# Fitting an antibody Fv to a Flavobacterium DUF2442 protein

This site on the DUF2442 domain-containing protein from Flavobacterium poses a mixed chemical problem. Its strands place valines beside arginine and glutamate, so a binder has to cover nonpolar surface while leaving nearby charges access to water or a partner.

Target: MLKVTRIVEINQYTLTCEFDSGAVKKLDILPLIENQKHLNGVASLKNKTLFDQVAVGPMGEVFWPNIVNSKSGDVWNYDISPEYVFFHGSDID

Starting Fv: VH: EVQLVESGGGLVQPGGSLRLSCAASGFTFSLASIHWVRQAPGKGLEWVASIYISTDYISYADSVKGRFTISADTSKNTAYLQMNSLRAEDTAVYYCAREGYNYGSGGTLIGFAYWGQGTLVTVSS VL: DIQMTQSPSSLSASVGDRVTITCRASQSILSFFLAWYQQKPGKAPKLLIYSASRLQSGVPSRFSGSRSGTDFTLTISSLQPEDFATYYCQQIRSKSPYTFGQGTKVELK

Predicted starting complex, target first:
Amino acid sequence: MLKVTRIVEINQYTLTCEFDSGAVKKLDILPLIENQKHLNGVASLKNKTLFDQVAVGPMGEVFWPNIVNSKSGDVWNYDISPEYVFFHGSDID
Amino acid sequence: EVQLVESGGGLVQPGGSLRLSCAASGFTFSLASIHWVRQAPGKGLEWVASIYISTDYISYADSVKGRFTISADTSKNTAYLQMNSLRAEDTAVYYCAREGYNYGSGGTLIGFAYWGQGTLVTVSS
Amino acid sequence: DIQMTQSPSSLSASVGDRVTITCRASQSILSFFLAWYQQKPGKAPKLLIYSASRLQSGVPSRFSGSRSGTDFTLTISSLQPEDFATYYCQQIRSKSPYTFGQGTKVELK
Repeated sequence: MLKVTRIVEINQYTLTCEFDSGAVKKLDILPLIENQKHLNGVASLKNKTLFDQVAVGPMGEVFWPNIVNSKSGDVWNYDISPEYVFFHGSDID
Repeated sequence: EVQLVESGGGLVQPGGSLRLSCAASGFTFSLASIHWVRQAPGKGLEWVASIYISTDYISYADSVKGRFTISADTSKNTAYLQMNSLRAEDTAVYYCAREGYNYGSGGTLIGFAYWGQGTLVTVSS
Repeated sequence: DIQMTQSPSSLSASVGDRVTITCRASQSILSFFLAWYQQKPGKAPKLLIYSASRLQSGVPSRFSGSRSGTDFTLTISSLQPEDFATYYCQQIRSKSPYTFGQGTKVELK
């Protein structure tokens, strides 16, 4: 089962992630932030203070706490699956 | 302020058991990692075990696999090292440590940035 | 497993000397996964260098780290009295067991 174990570097909006397989992938998050117009609150991640709060969750996902606002007023995490990071990320050698 | 405080060390006979505790404060424990590192008298550092708490990703050194168990209790902000079937060569100061993450212009993994003061385990007849 | 072979095991130096300690990895590792520590007797280790070449907060600029292939180097440009200690490198990949070098003791000549 594919999981991110650590975020080893944040460079602006690019994350470098280590996986439980030993793989290391680099992914630019900025396009995801800019393309999520129907998820209310995601644009706030352009604020580096909020962006730098990224962590690894229980399912090996990459997440930012308390970012997405629902219609009912609830606040949820914004997350990215470990599979997305692995398959859309670039290898580091 | 990040703090790690080890306790539970002492004198124990070969074949005995001992549980070490690492009480943590000053950070979000459930999102952190805790690592045990030991140092035999006059010797170098030896990594023992690690836990990444949010994913329950656990690893052990070969020298302790099957005898030691690392765990964490998020309700108490405390990690544990259960040591069974102790041998004389397990005699050491045991440190708990936490990986750091350097926020600033770009964050990065910074290795074991935070260490406790250590607790002595002596395995002797 | 990745072995870290550290050299020398000990050295004697005078205040003001340039000191170089080398750590060789048994296989290639990314710089992200290499750290250096200082330890004084009776104290816990202190992180000096992360990502092979980055200074930890509060570490004097006379300390530096570098990489050439599988060789990682810690340099103290002008040794100070407080720098007499034992130094360890460590690889920190989570997939492989974390491995420390065997240590280098830096002593006053």

All structures and binding effects here are inferred by computation, and none is measured. Numbering is sequential along each chain and follows no antibody scheme. Binder residues are marked VH or VL. Each step is compared with the current lead, initially the starting Fv.

## Step 1: VL F33L

Where VL F33L is made, predicted affinity falls sharply. In CDR-L1, VL F33 rests against target V8, E18 and V24, whereas the leucine variant cannot be placed reliably. Leucine may lack the ring's broad, flat surface, though there are no new contacts to check this against. Phenylalanine stays.

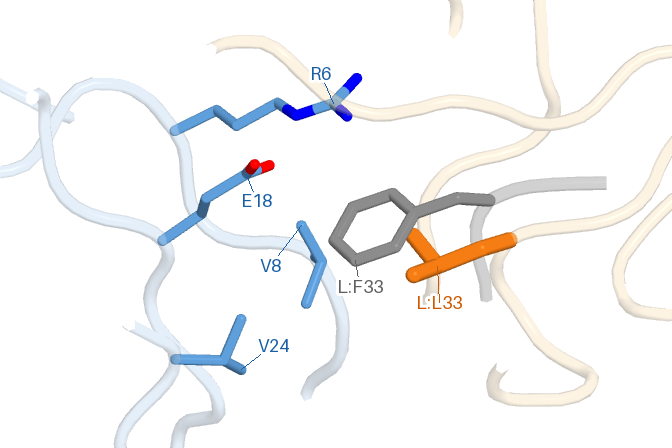
VL F33L near target R6, V8, E18 and V24, with the old side chain gray, the new one orange and the target blue. Dashes in these pictures mark polar contacts in a single prediction; only those that persist from model to model count as bonds in the text.

## Step 2: VL F33I + VL I92S

Once VL F33I + VL I92S is introduced, the Fv is predicted to bind more weakly, and the pair is dropped. Its binding geometry is uncertain. Besides removing the ring, this step shrinks VL I92 in CDR-L3, whose backbone hydrogen-bonds to target R6 in the current lead. Either change could contribute.

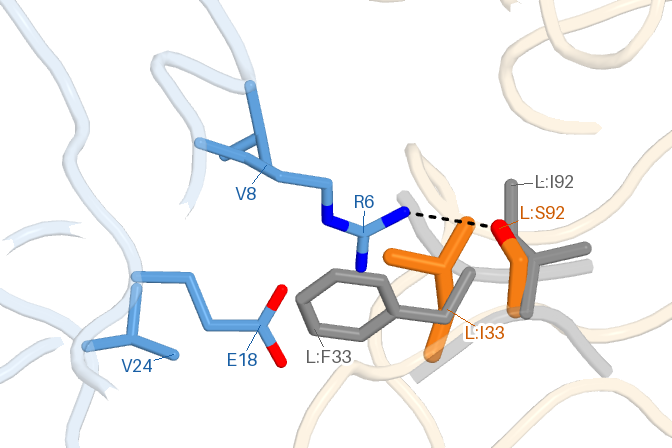
VL F33I + VL I92S with target R6, V8, E18 and V24.

## Step 3: VH S54T

There is reason to expect that VH S54T makes binding neither stronger nor weaker. This CDR-H2 serine hydrogen-bonds to the backbone of target V56, while threonine, with its extra methyl, lies against target G57 and P58. The trade appears even, and the current lead stands.

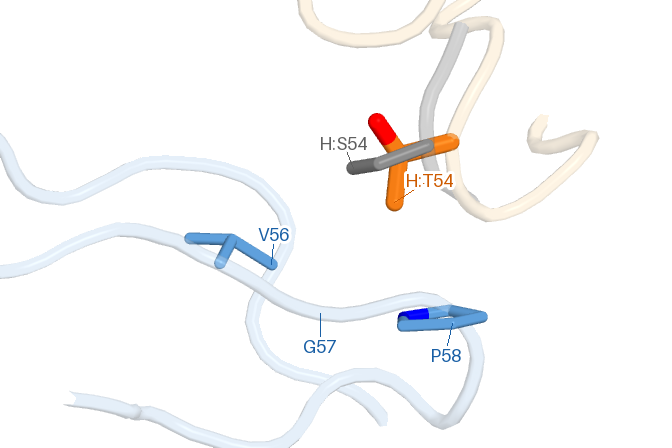
VH S54T beside target V56, G57 and P58.

## Step 4: VL F33E + VL K95R

Introducing VL F33E + VL K95R greatly decreases predicted affinity, so neither is kept. VL K95 originally touches target S21 and G22, but the variant yields no dependable complex. A carboxylate near target E18 and the valines is plausibly unfavorable, although its effect cannot be separated from the arginine's.

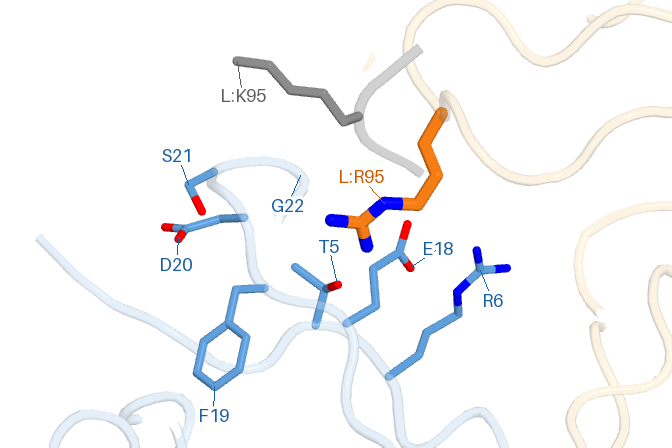
VL K95R, overlaid on the earlier design's pose, near target D20, S21 and G22.

## Step 5: VH S54M + VL Y98G

With VH S54M + VL Y98G, modelled affinity climbs, and this becomes the current lead. Methionine exchanges the hydrogen bond to target V56 for packing against target G57 and P58, a loop surface that could suit a flexible nonpolar chain. VL Y98 only grazes target R6, and glycine there makes no lasting contact. Threonine reached the same loop residues without a gain, so these contacts alone do not explain the improvement.

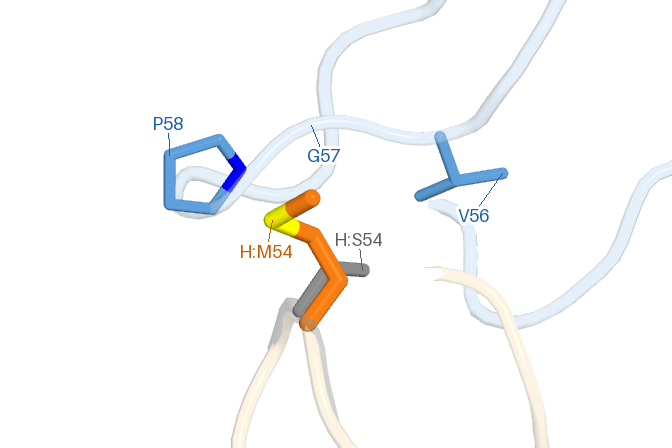
VH S54M beside target V56, G57 and P58.

## Step 6: VH E99Q + VL F32L

Once VH E99Q + VL F32L is introduced, the Fv becomes a far weaker binder in the model. In CDR-H3, VH E99 forms a salt bridge with target R6, which glutamine reduces to a hydrogen bond and packing. Leucine at VL 32 still touches target V8 and E9. Lost charge pairing is therefore the likelier cause, though it is not isolated. Both substitutions are discarded.

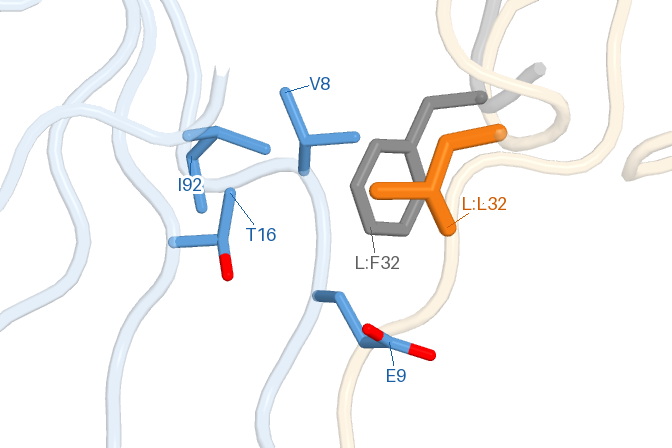
VL F32L with target V8, E9 and T16.

## Step 7: VH T55I + VH G106T

VH T55I + VH G106T is expected to strengthen binding, and both carry forward. VH T55 only skims the target, whereas isoleucine settles against target T5 and P58. In CDR-H3, VH 106 goes from glancing contact to a main-chain hydrogen bond with the backbone of target I10. Better nonpolar packing, a less flexible loop or both could account for the gain.

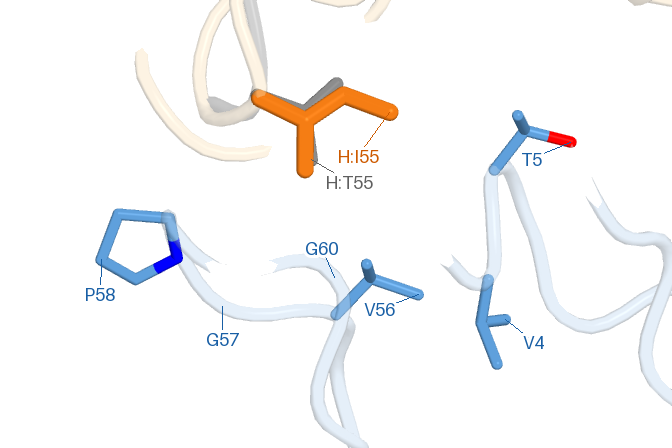
VH T55I among target V4, T5, V56 and P58.

## Step 8: VH Y103R

Introducing VH Y103R increases predicted affinity. The CDR-H3 tyrosine leans on target Q53, while arginine forms a salt bridge with target D52, in a helix. This substitution is made alone and earns the credit, probably through that charge pairing. It joins the current lead.

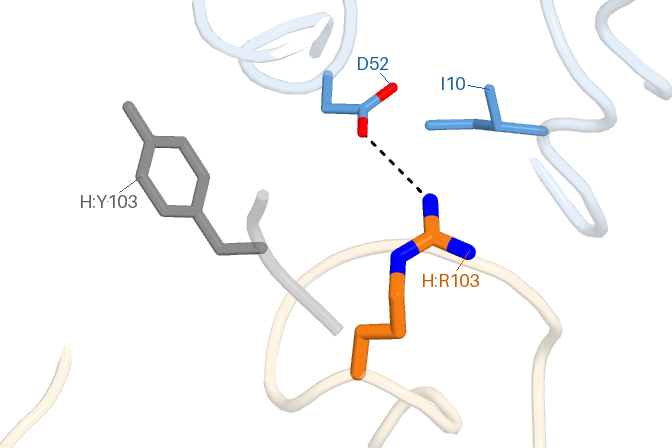
VH Y103R near target I10 and D52, with the old binder overlaid on the new pose.

## Step 9: VL F32Y

Where VL F32Y is made, computed affinity is preserved. The ring keeps its contacts with target V8, E9 and T16, and tyrosine adds a hydrogen bond to that glutamate. The bond may merely repay the cost of displacing water. The current lead keeps phenylalanine.

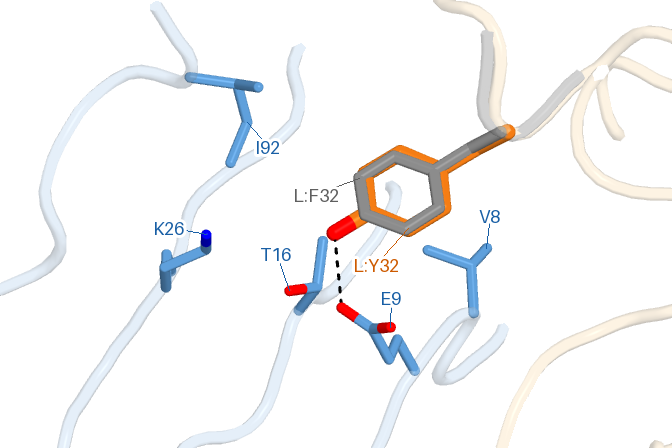
VL F32Y with target V8, E9 and T16.

## Step 10: VH I55N + VH T108Y

Once VH I55N + VH T108Y is in place, predicted binding is much weaker, and the pair is rejected. Asparagine gives up packing on target T5 and P58 for a hydrogen bond to the backbone of target V4. Tyrosine lies against target E9, where VH T108 had hydrogen-bonded. VH L31 also loses target A55, and VH Y101 loses its bond to the backbone of target I7, suggesting a wider disturbance.

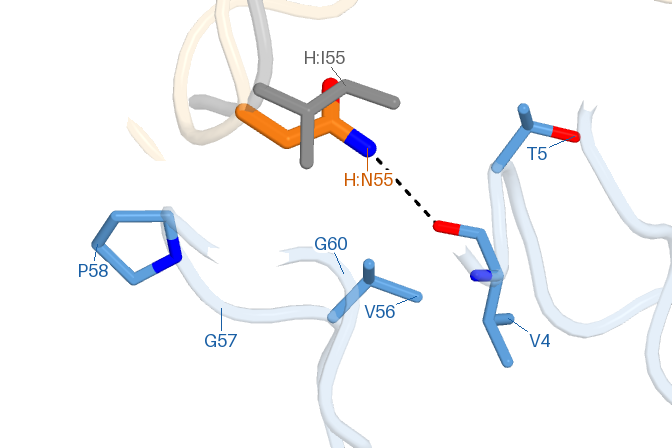
VH I55N among target V4, T5 and P58.

## Step 11: VL L30I

There is reason to expect that VL L30I leaves binding much as it is. Isoleucine retains target V24 but loses target I92, and VL F32 comes away from target T16. Those contacts seem to contribute little. The current lead is unchanged.

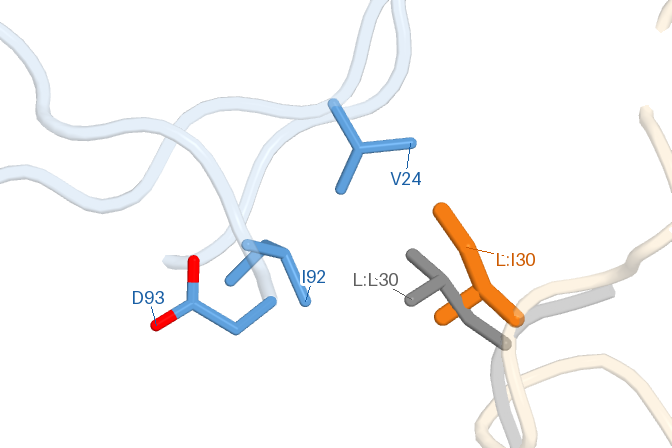
VL L30I near target V24, I92 and D93.

## Step 12: VH G107R

Introducing VH G107R leaves predicted affinity about the same, so glycine stays. Arginine preserves the main-chain bond to target I10, packs against that residue and hydrogen-bonds to the backbone of target D52, while VH T106 gains contact with target N11. The cost of ordering a long side chain may cancel these additions.

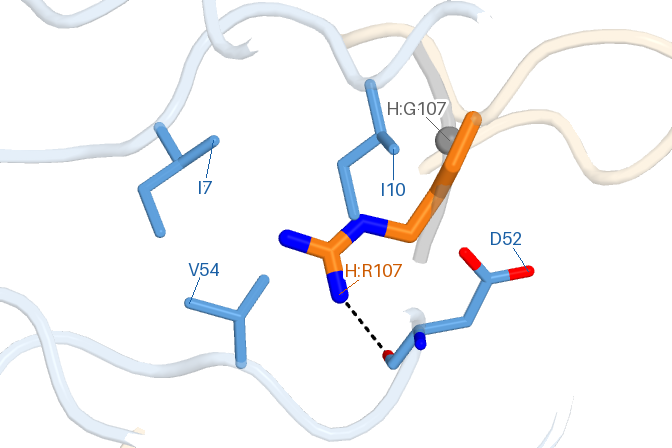
VH G107R with target I7, I10, D52 and V54.

## Step 13: VH Y52K + VH Y101L

Where VH Y52K + VH Y101L is made, modelled affinity drops. VH Y52 both hydrogen-bonds to target R6 and packs against it, whereas lysine touches target T5 and puts a positive charge near that arginine. Leucine loses the VH Y101 bond to the target I7 backbone, and VH L31 leaves target A55. Repulsion and lost bonds may both matter. Neither substitution is kept.

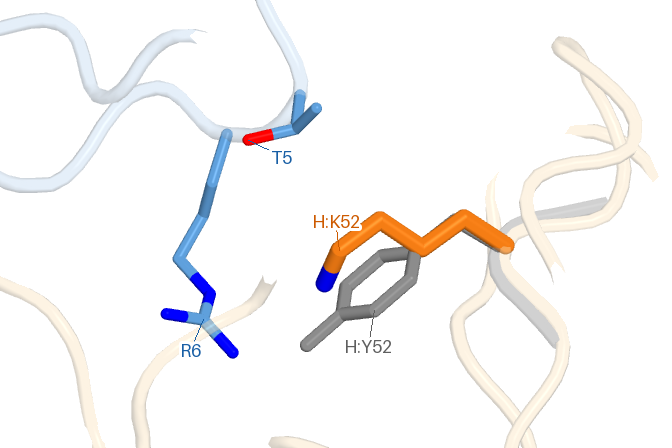
VH Y52K beside target T5 and R6.

## Step 14: VH Y101Q + VL R93F

Once VH Y101Q + VL R93F is introduced, the Fv is predicted to be a far weaker binder. Glutamine fails to hold the target I7 backbone. Phenylalanine touches target E18 and G22 but cannot replace the arginine's salt bridge to the former or hydrogen bond to the latter's backbone. The bond between VH G107 and target I10 also disappears. These polar losses probably add up, and the pair is set aside.

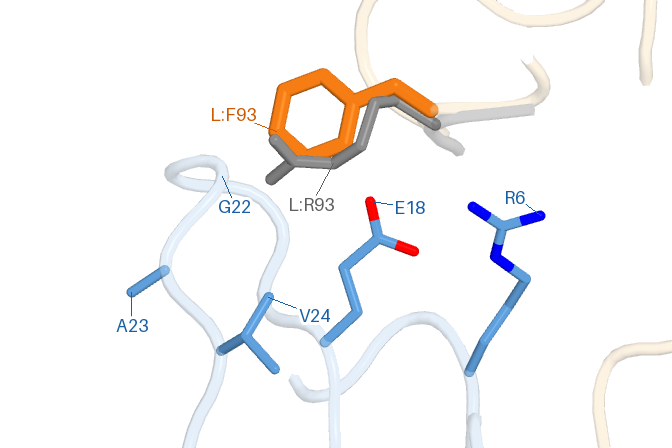
VL R93F near target E18, G22 and V24.

## Step 15: VH L109T + VL I92M

VH L109T + VL I92M is expected to weaken binding and is not retained. VH L109 covers target R6 and V8 and pairs with the V8 backbone. Threonine loses the valine and pairs with target I7 instead. Meanwhile, VH Y101 loses its bond to target I7, and VH T108 gains contact with target V8 and I10. Since methionine preserves the VL 92 backbone bond to target R6, a shifted CDR-H3 is the more plausible cause.

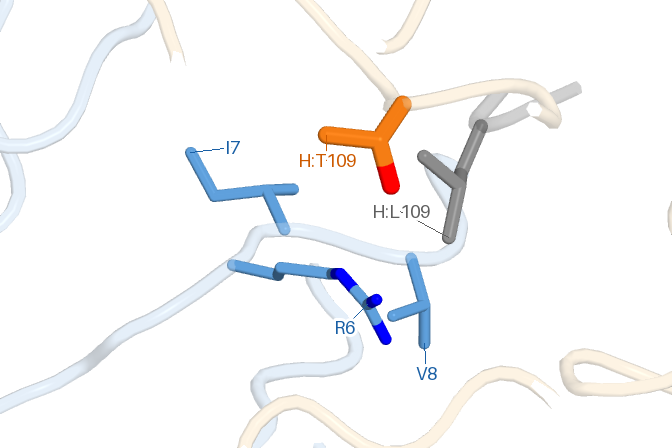
VH L109T near target R6, I7 and V8, with the old binder overlaid on the new pose.

## Step 16: VL F33Y

Introducing VL F33Y sharply decreases predicted affinity, so phenylalanine remains. Tyrosine hydrogen-bonds to target E18 but leaves target V8 and V24. VH L31, VH Y101 and VL F32 also lose their contacts with target A55, I7 and T16, respectively. Together with the leucine result, this suggests that the patch needs both a ring's shape and a wholly nonpolar side chain.

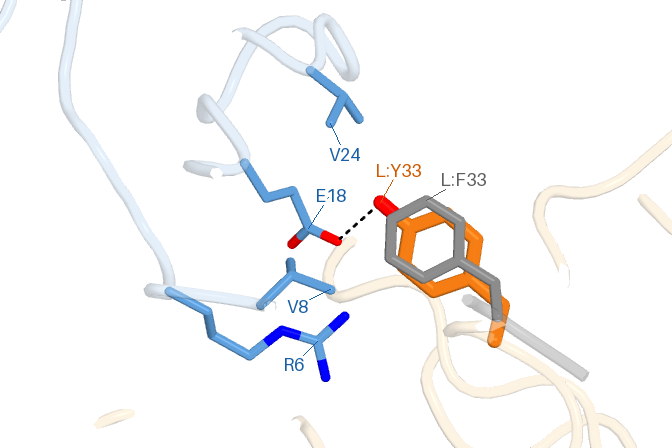
VL F33Y with target R6, V8, E18 and V24.

## The resulting design

The best design comes from step 8 and carries VH S54M + VH T55I + VH Y103R + VH G106T + VL Y98G. It is predicted to bind far better than the starting Fv, with a confidently modelled interface.

Final Fv: VH: EVQLVESGGGLVQPGGSLRLSCAASGFTFSLASIHWVRQAPGKGLEWVASIYIMIDYISYADSVKGRFTISADTSKNTAYLQMNSLRAEDTAVYYCAREGYNRGSTGTLIGFAYWGQGTLVTVSS VL: DIQMTQSPSSLSASVGDRVTITCRASQSILSFFLAWYQQKPGKAPKLLIYSASRLQSGVPSRFSGSRSGTDFTLTISSLQPEDFATYYCQQIRSKSPGTFGQGTKVELK

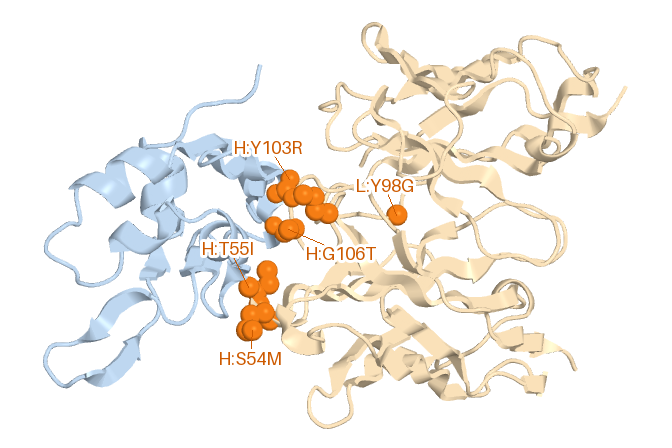
The final complex, with the target pale blue, the binder pale orange and side chains that differ from the start as orange spheres.

## What this target wants

The predictions favor nonpolar cover for the target's valines, with phenylalanine at VL 33 over target V8 and V24, and leucine at VH 109 against target V8. Nearby charges appear to want partners: VH E99 and VH Y52 for target R6, VL R93 for target E18, and VH R103 for target D52. Of these preferences, only those at VL 33 and VH 103 rest on single substitutions.

The favored designs also put hydrophobic side chains at VH 54 and 55 beside target P58, and keep CDR-H3 hydrogen-bonded to the backbone of target I7, V8 and I10. VL 30, VL 32 and VH 107 tolerate the changes tried singly, without predicted gain. The models argue against placing like charges near target R6 or E18, removing salt bridges, or giving up nonpolar packing at VL 33 or VH 55 for a new hydrogen bond.